# A helical minibinder against a bacterial NUDIX domain protein

The target, a bacterial NUDIX domain-containing protein: MECKEHLGVYGVNIFNDKLLCIKKTQGPYQYRYDLPGGSQKIGEGLIKTLKREILEETGYFVLEYKNSRAYDFLIFSDDFKGCIHHLAIIYDVTLDENKRKDILELVHDGKNDSEGAVWVEFSEFTLENASPLILKIKDEFYNTENLLETKIYEKWNINKN

The starting binder, 63 residues long: SKEARTRELIREALDMPENPKLDQRAEELARKAYRLMDEGEDLDPVIAELEQALADYEEEAAQ

Predicted complex (target, then binder):
């Protein structure tokens, strides 16, 4: 069985028990809430990736970052052959309170895959509206057991809208 | 326009190769530039600083 690996760097910001999210517009997690973040450019360090992706997707500058951790996910679906092995490096972040709405107009070479940023209550997340990353952070928030183990989704449903 | 030029310089600086010291400076300049744009202030000084930051990136990449 062949799995396609994907490594991304993501930020967690919680304000008044709400999680900073983006809404995905394409990919296996399309039309779901996801964490702001993405892949490194060639030669780009983790922290630069973190700051760049969060700025581009949310319009916020990252001020502080801490508590780095890694999770991974195996995603199987009737919509594709094989699996997606998603590896996520996650940081807790603080943000500059001066939101830069005009920075959301920056076009990242046609690779902008989000609809902008929102804070969402943890109770709102479901399997149908949230990515595996969001669901993992929900598990963190509620102190769920077996947090560090690889999460396997045997029959992932890719949303159409 | 000076705002368009400023946004272009910020984008270029954010895309430069990893350099922790210059990256920190570029981020500080980007935050300053956006604050000045929000306040309608003169952008010429921050444009010059961004251009110098890009030149510093190029100089270090050539070493």
């Amino acid at each position: 069985m062949e799995c396609k690996e994907h490594l991304g760097v993501y930020g967690v910001n919680i304000f008044n028990d709400k999680l900073l999210c983006i809404k995905k517009t394409q990919g296996p997690y399309q039309y779901r809430y996801d964490l702001p973040g993405g892949s490194q450019k060639i030669g780009e360090g983790l922290i630069k990736t973190l700051k760049r992706e969060i700025l581009e997707e949310t319009g916020y500058f990252v001020l502080e970052y801490k508590n780095s951790r890694a999770y991974d996910f195996l995603i199987f679906s009737d919509d594709f052959k094989g699996c997606i092995h998603h590896l996520a490096i996650i940081y807790d972040v603080t943000l500059d309170e001066n939101k830069r709405k005009d920075i959301l107009e920056l076009v990242h070479d046609g690779k902008n895959d989000s609809e902008g940023a929102v804070w969402v209550e943890f109770s709102e997340f479901t399997l149908e509206n949230a990515s595996p990353l969001i669901l993992k952070i929900k598990d963190e928030f509620y102190n769920t057991e077996n947090l560090l183990e690889t999460k396997i989704y045997e029959k992932w449903n890719i949303n159409k809208n | 326009s000076k705002e368009a030029r400023t946004r272009e310089l910020i984008r270029e600086a954010l895309d430069m190769p990893e350099n922790p010291k210059l990256d920190q400076r570029a981020e500080e300049l980007a935050r300053k530039a956006y604050r000045l744009m929000d306040e309608g202030e003169d952008l010429d000084p921050v444009i010059a600083e961004l251009e110098q930051a890009l030149a510093d990136y190029e100089e270090e990449a050539a070493q």

The site in question included a target helix carrying Lys48, Lys51, Arg52, Leu55 and Glu56, preceded by a loop running through Lys41 to Gly45. Nearby lay Phe61, a strand bearing Leu63, and the stretch from Asp96 to Val107, part loop and part helix. The binder had three helices, with a loop between the first two, and at the outset it had no convincing placement on the target.

Every structure and binding outcome here came from computation, and none was measured. At each step a script made one or more swaps in the parent sequence, meaning the best design up to that point.

## The binder's loop and flanking helices

The first step changed proline 17 to glutamate and glutamate 18 to aspartate, both in the binder's loop. With the parent unplaced, neither had a known partner. The predicted outcome for engagement of the target was a loss. The variant had no reliable pose either, so there were no contacts to explain it, and the parent sequence stayed.

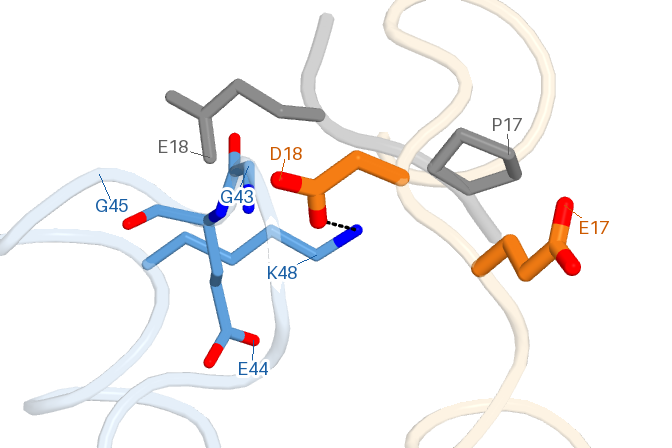
Proline 17 to glutamate and glutamate 18 to aspartate near target Gly43, Glu44, Gly45 and Lys48, with old side chains in gray, new ones in orange and target residues in blue. Throughout, dashed lines are the polar contacts of just the one model drawn; the description keeps to bonds found in a majority of the models.

Next came aspartate 15 to asparagine in helix 1, glutamate 18 to aspartate again, and arginine 31 to glutamate in helix 2, none with established contacts. With these swaps, affinity was expected to fall. The binder still did not settle anywhere, and the blame could not be divided among them.

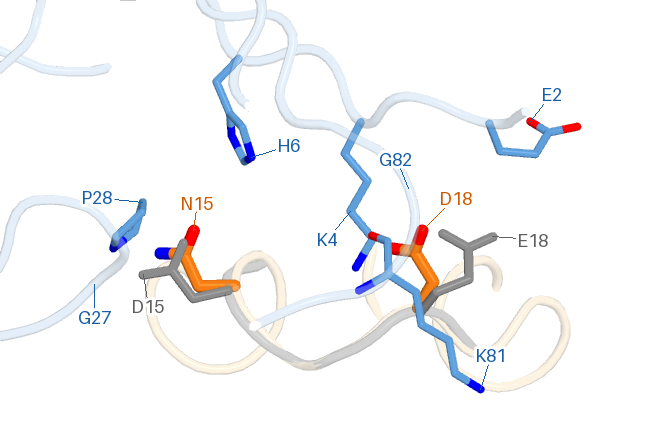
Aspartate 15 to asparagine and glutamate 18 to aspartate, with the old binder overlaid on the new pose, near target residues including Glu2, Lys4, His6 and Lys81.

The third step took leucine 14 to methionine in helix 1, glutamate 18 to phenylalanine in the loop, and aspartate 23 to glutamate in helix 2, again with no known partners. The model made this a likely poorer binder than the parent. Adding an aromatic ring to the loop had not, in this company, produced a definite interface.

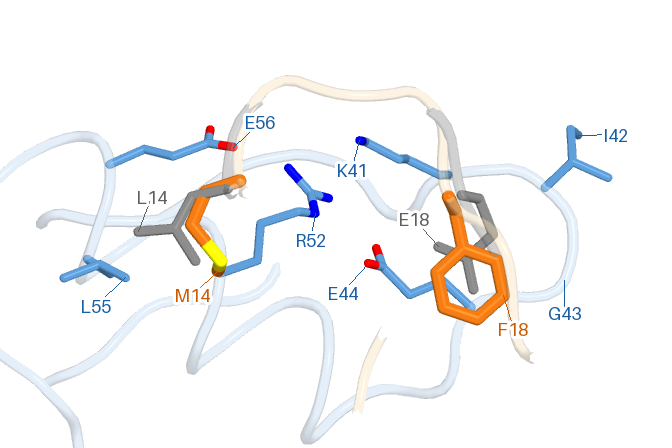
Leucine 14 to methionine and glutamate 18 to phenylalanine, with the old binder overlaid on the new pose, near target Lys41 to Glu44, Arg52, Leu55 and Glu56.

Arginine 7 to asparagine was then tried alone, at a helix 1 position with no assignable contacts. The binder was predicted to bind about equally well. It remained unplaced, so this said little about what position 7 might do in a formed interface, and the swap was not kept.

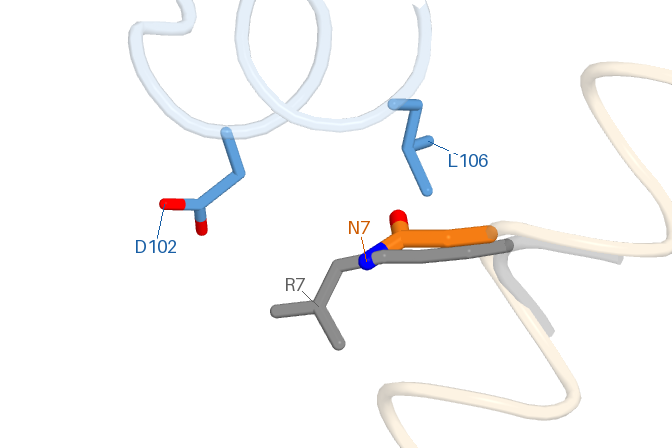
Arginine 7 to asparagine, with target Asp102 and Leu106.

The fifth step combined proline 17 to threonine in the loop with alanine 30 to serine and arginine 31 to aspartate in helix 2, all still without defined partners. Predicted binding went down. No trustworthy pose emerged to show why, and the starting design remained the parent.

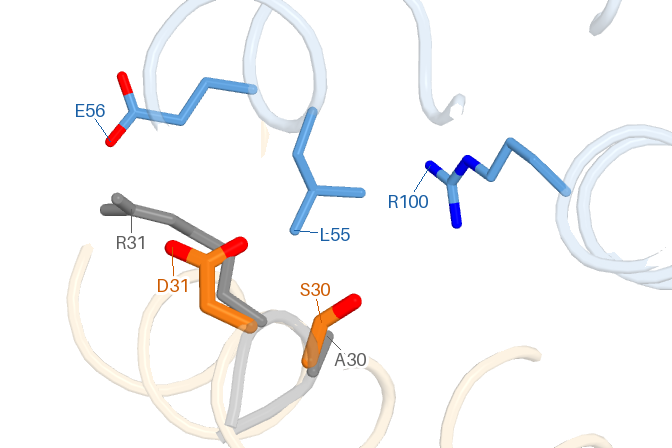
Alanine 30 to serine and arginine 31 to aspartate, with the old binder overlaid on the new pose, near target Leu55, Glu56 and Arg100.

## Around the target's Lys48 to Glu56 helix

The sixth step changed arginine 11 to leucine in helix 1, where the arginine had no dependable contacts. The computed outcome was a large improvement, and this became the parent sequence.

The binder now had a definite pose, with Leu11 packed against target Leu55 and Glu56. Around it, binder Ile10 also lay on Leu55 and Leu14 on Lys51, while binder Asp15, Asp23 and Glu27 formed salt bridges to target Lys41, Lys48 and Lys51, respectively. Since the swap came alone, the credit was its own. Leucine probably supplied a compact nonpolar surface for Leu55 and the aliphatic part of Glu56, where arginine would have brought a long, charged side chain close to target Arg52.

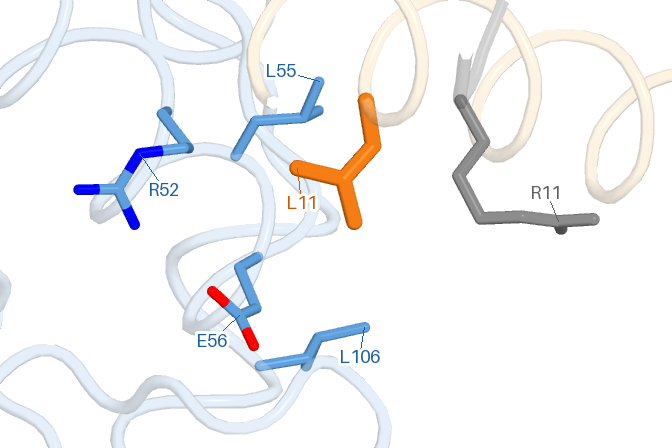
Arginine 11 to leucine, with target Arg52, Leu55, Glu56 and Leu106.

Then came leucine 11 to asparagine together with aspartate 23 to histidine. The leucine had rested on target Leu55 and Glu56, and the aspartate had packed against Lys48 and paired with its charge. Affinity was predicted to fall steeply, and the swaps were dropped. The pose dissolved. Either change could have done it, since one made a nonpolar contact polar and the other removed a lysine's acidic partner.

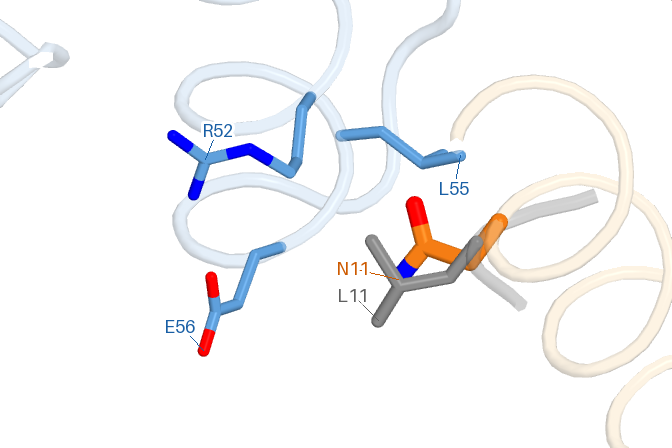
Leucine 11 to asparagine, with the variant superposed on the parent's pose, near target Arg52, Leu55 and Glu56.

The eighth step was glutamate 28 to alanine, in helix 2, at a residue that made no consistent contact with the target. This was modelled as a far poorer binder than the parent and was set aside. The variant had no reliable placement, which the contacts did not explain.

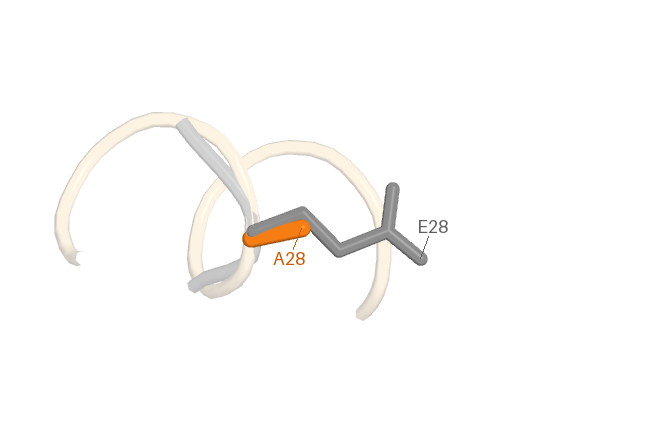
Glutamate 28 to alanine, with the variant superposed on the parent's pose and no target residue close enough to draw.

Glutamate 18 to leucine followed. In the binder's loop, the glutamate had packed on target Glu44 and hydrogen-bonded to the backbone of Gly45. With leucine there, the binder was predicted to bind much worse, and the parent stayed. Again the pose was lost. A leucine side chain cannot accept a hydrogen bond, so the likely cost was the tether between the two loops. The earlier variants at 18 were compatible with this, though they were unplaced and carried other swaps.

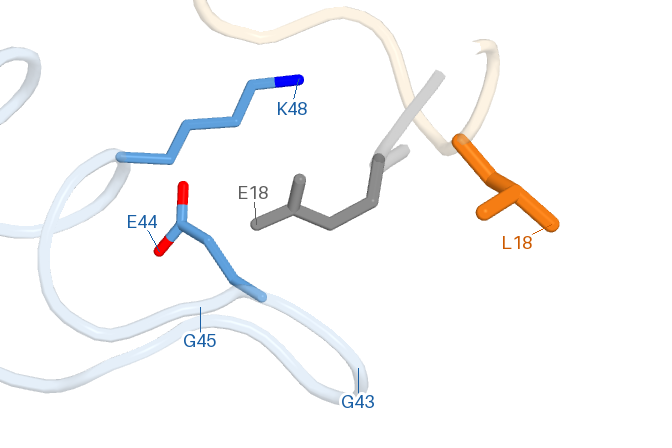
Glutamate 18 to leucine, with the variant superposed on the parent's pose, near target Gly43, Glu44, Gly45 and Lys48.

The tenth step changed leucine 11 to phenylalanine, at the contact with target Leu55 and Glu56. Computed binding went down, so leucine was retained.

The phenylalanine packed on the same residues, but the interface shifted around it. In helix 2, binder Arg31 gained packing on target Phe61 and a salt bridge to Asp96, and Tyr34 reached Leu55. In helix 1, Ile10 left Leu55, Leu14 left Lys51, and Asp15 lost its bridge to Lys41. The ring was probably bulky enough to push its own helix out of position. Of the residues tried at 11, the nonpolar ones both supported a pose, and the smaller seemed to fit better.

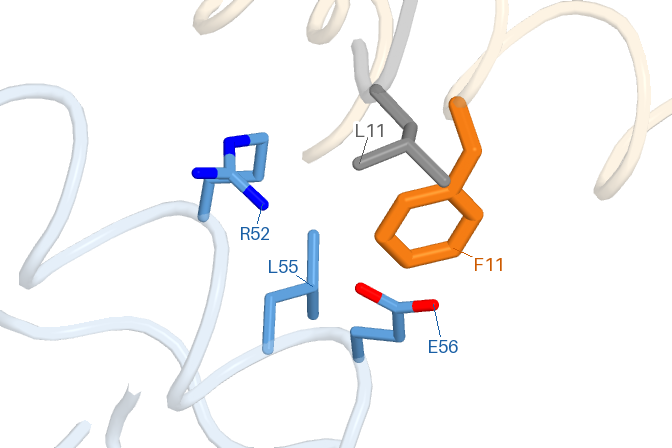
Leucine 11 to phenylalanine, with target Arg52, Leu55 and Glu56.

## The face of helix 1 and its surroundings

The eleventh step combined arginine 7 to asparagine, glutamate 27 to aspartate and glutamate 28 to alanine. In the parent, Arg7 packed on target Gly59 and hydrogen-bonded to its backbone, Glu27 bridged to Lys51, and Glu28 had no lasting partner. The predicted outcome for engagement was an improvement, and all three were carried forward.

Asn7 now packed on target Lys101 and Ile103, Asp27 kept the bridge to Lys51, and Ala28 stayed out of contact. Binder Leu11 gained Ile103, and the backbone of Ala13 hydrogen-bonded to Lys48. Against that, Ile10 lost Leu55, Tyr34 lost Asp96, and Asp15 came close to the like charge of Glu56. Shorter side chains may have let the binder reseat toward Ile103, but no swap could be credited individually. Background evidently mattered: alone, Asn7 had been neutral in the starting design and Ala28 very costly in this same parent.

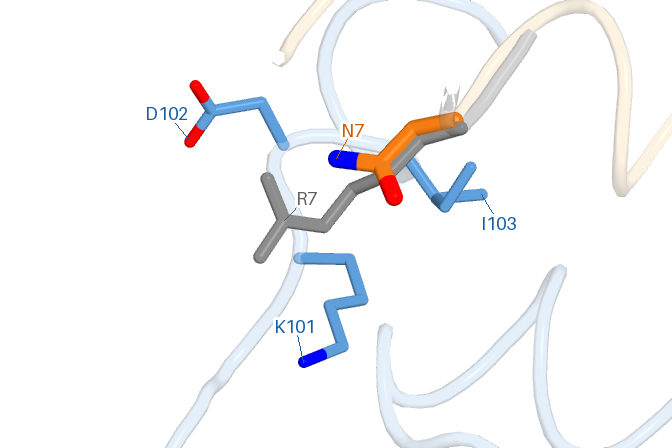
Arginine 7 to asparagine, with the old binder overlaid on the new pose, near target Lys101, Asp102 and Ile103.

Next were alanine 4 to arginine, asparagine 7 to glutamine and aspartate 27 to asparagine. Ala4 had only grazed target Leu106, Asn7 lay on Lys101 and Ile103, and Asp27 paired with Lys51. Affinity was expected to fall sharply, and the parent was kept. No firm pose survived. Neutralizing position 27 would have removed a salt bridge that both glutamate and aspartate had made, and longer side chains at 4 and 7 may have crowded the target, but these effects could not be separated.

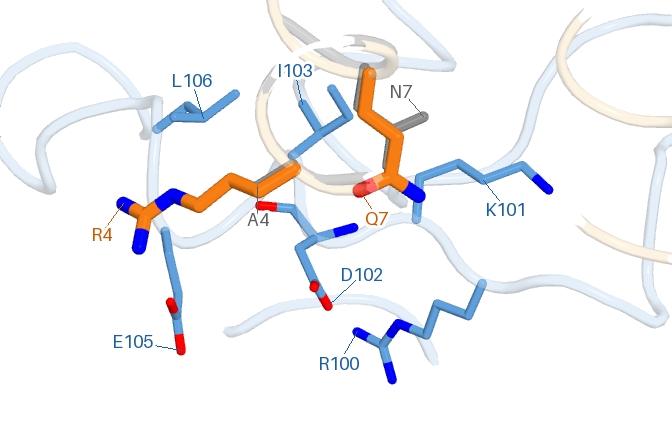
Alanine 4 to arginine and asparagine 7 to glutamine, with the variant superposed on the parent's pose, near target Arg100 to Ile103, Glu105 and Leu106.

The thirteenth step changed alanine 13 to serine in helix 1 and alanine 53 to valine in helix 3. Ala13 hydrogen-bonded to target Lys48 through its backbone, and Ala53 had no regular contact. The prediction was a likely better binder than the parent, and both swaps were adopted.

Ser13 made the same backbone bond, and Val53 remained clear of the target. The differences lay elsewhere. Binder Asn7 and Tyr34 traded target Lys101 for Asp102 and Arg100, respectively, Met37 lost Lys99, and Glu3 drew near the like-charged Asp102. Neither new side chain explained the gain directly, so a small adjustment of the binder's own packing was only a guess.

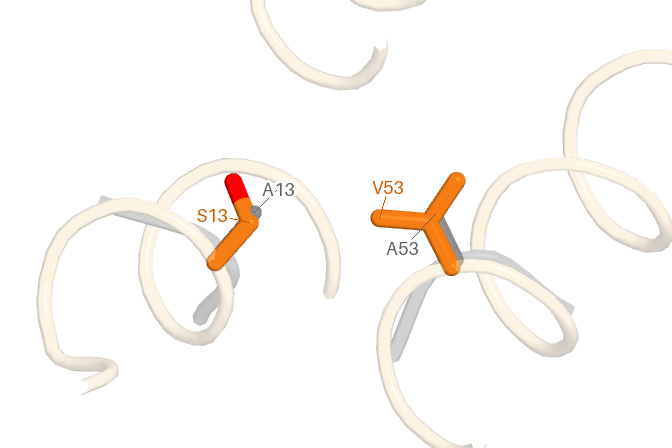
Alanine 13 to serine and alanine 53 to valine, with no target residue close enough to draw.

Glutamate 3 to arginine, asparagine 7 to threonine and glutamate 18 to arginine came next. Glu3 had sat near target Asp102, Asn7 had packed on Asp102 and Ile103, and Glu18 had bonded to the Gly45 backbone. This variant was predicted to bind far worse and was not kept. It could not be placed with any certainty. Arginine at 3 might have relieved a repulsion, but any such benefit was hidden. Losing the hydrogen-bond acceptor at 18 was a plausible cause, given the leucine result, though threonine at 7 could also have contributed.

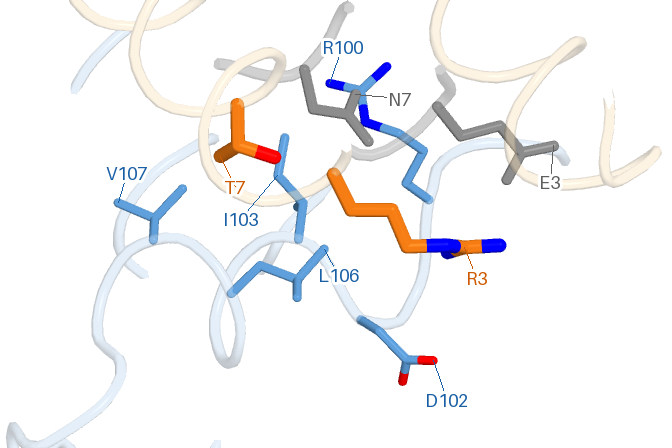
Glutamate 3 to arginine and asparagine 7 to threonine, with target Arg100, Asp102, Ile103, Leu106 and Val107.

The fifteenth step made alanine 4 to tyrosine, glutamate 8 to isoleucine and aspartate 23 to valine. The backbone of Ala4 had hydrogen-bonded to target Asp102, Glu8 had just brushed Leu106, and Asp23 had packed and paired with Lys48. Modelled binding went down a long way, leaving the parent in place. The interface was no longer defined. Valine could not replace the salt bridge, and tyrosine may have been too large where the backbone approached so closely, although neither was tested alone.

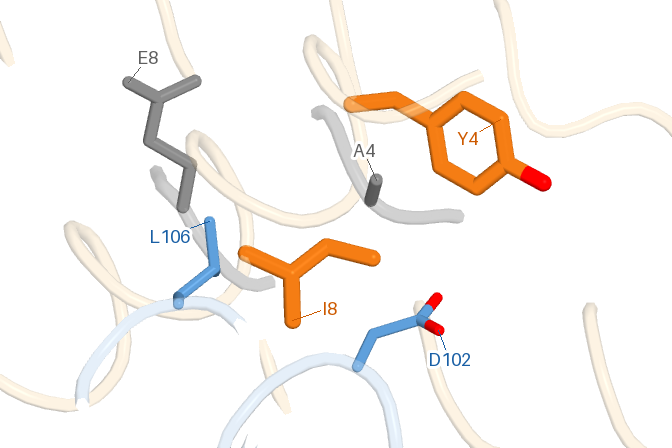
Alanine 4 to tyrosine and glutamate 8 to isoleucine, with the variant superposed on the parent's pose, near target Asp102 and Leu106.

Leucine 14 to histidine altered a helix 1 residue that had packed on target Lys51 and Arg52. The predicted outcome was a large loss, and the leucine stayed. The variant had no settled pose. Lysine and arginine have aliphatic stems beneath their charged tips, and leucine probably covered these better than a polar, rigid imidazole could.

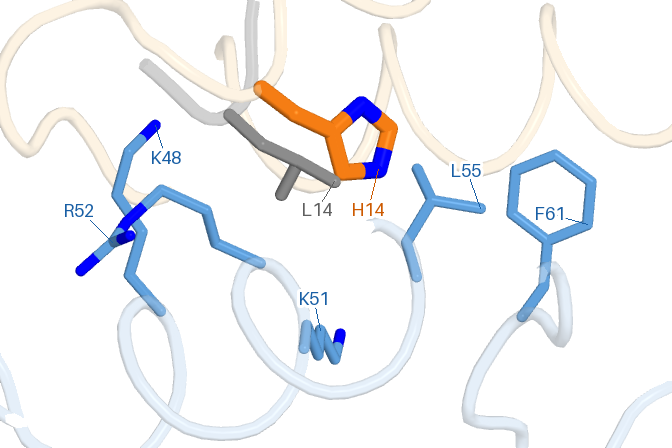
Leucine 14 to histidine, with target Lys48, Lys51, Arg52, Leu55 and Phe61.

## The whole interface

The best design was the one from the thirteenth step: SKEARTNELILESLDMPENPKLDQRADALARKAYRLMDEGEDLDPVIAELEQVLADYEEEAAQ

It differed from the start by Asn7, Leu11, Ser13, Asp27, Ala28 and Val53. It was predicted to bind far better, through a well-defined interface built from helix 1, the loop and helix 2.

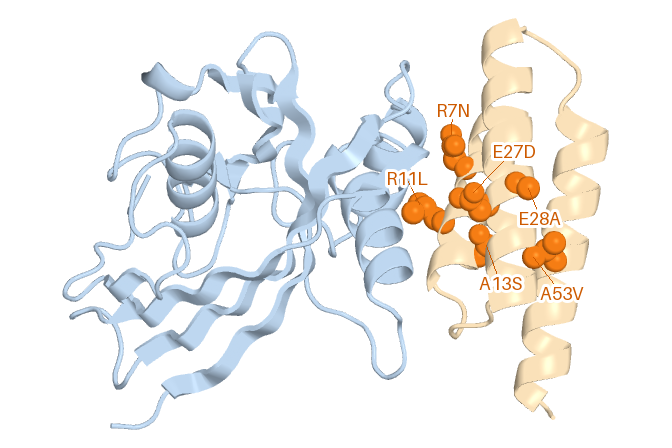
The final complex, with the target in pale blue, the binder in pale orange and the side chains that differ from the start as orange spheres.

## What this target wants from a binder

The predictions favored medium-sized aliphatic side chains against the target's Lys48 to Glu56 helix. Binder Leu11 finished on Glu56, and Leu14 on Lys51 and Arg52. They also favored glutamate at 18, bonding to the Gly45 backbone. These three positions had the clearest support, because each was changed alone.

Around them, the favored design set acids against the target's basic residues: Asp15 with Lys41, Asp23 with Lys48, Asp27 with Lys51 and Asp38 with Arg100. Target Lys48 also bonded to the binder's backbone at 13, 16 and 17. Small residues at 4 and 7 lay against the Asp102 and Ile103 region, while Ala30 and Tyr34 covered Phe61 and Arg31 held Leu63. Most of these rested on the modelled structure or on grouped swaps, so they were less certain.

The predictions disfavored charge or an aromatic ring at 11, histidine at 14 and leucine at 18, along with combinations that removed the acid at 23 or 27 or enlarged position 4. Like charges remained close between binder Glu3, Asp15 and Arg31 and target Asp102, Glu56 and Lys51, respectively, and whether relieving them would help was left unresolved.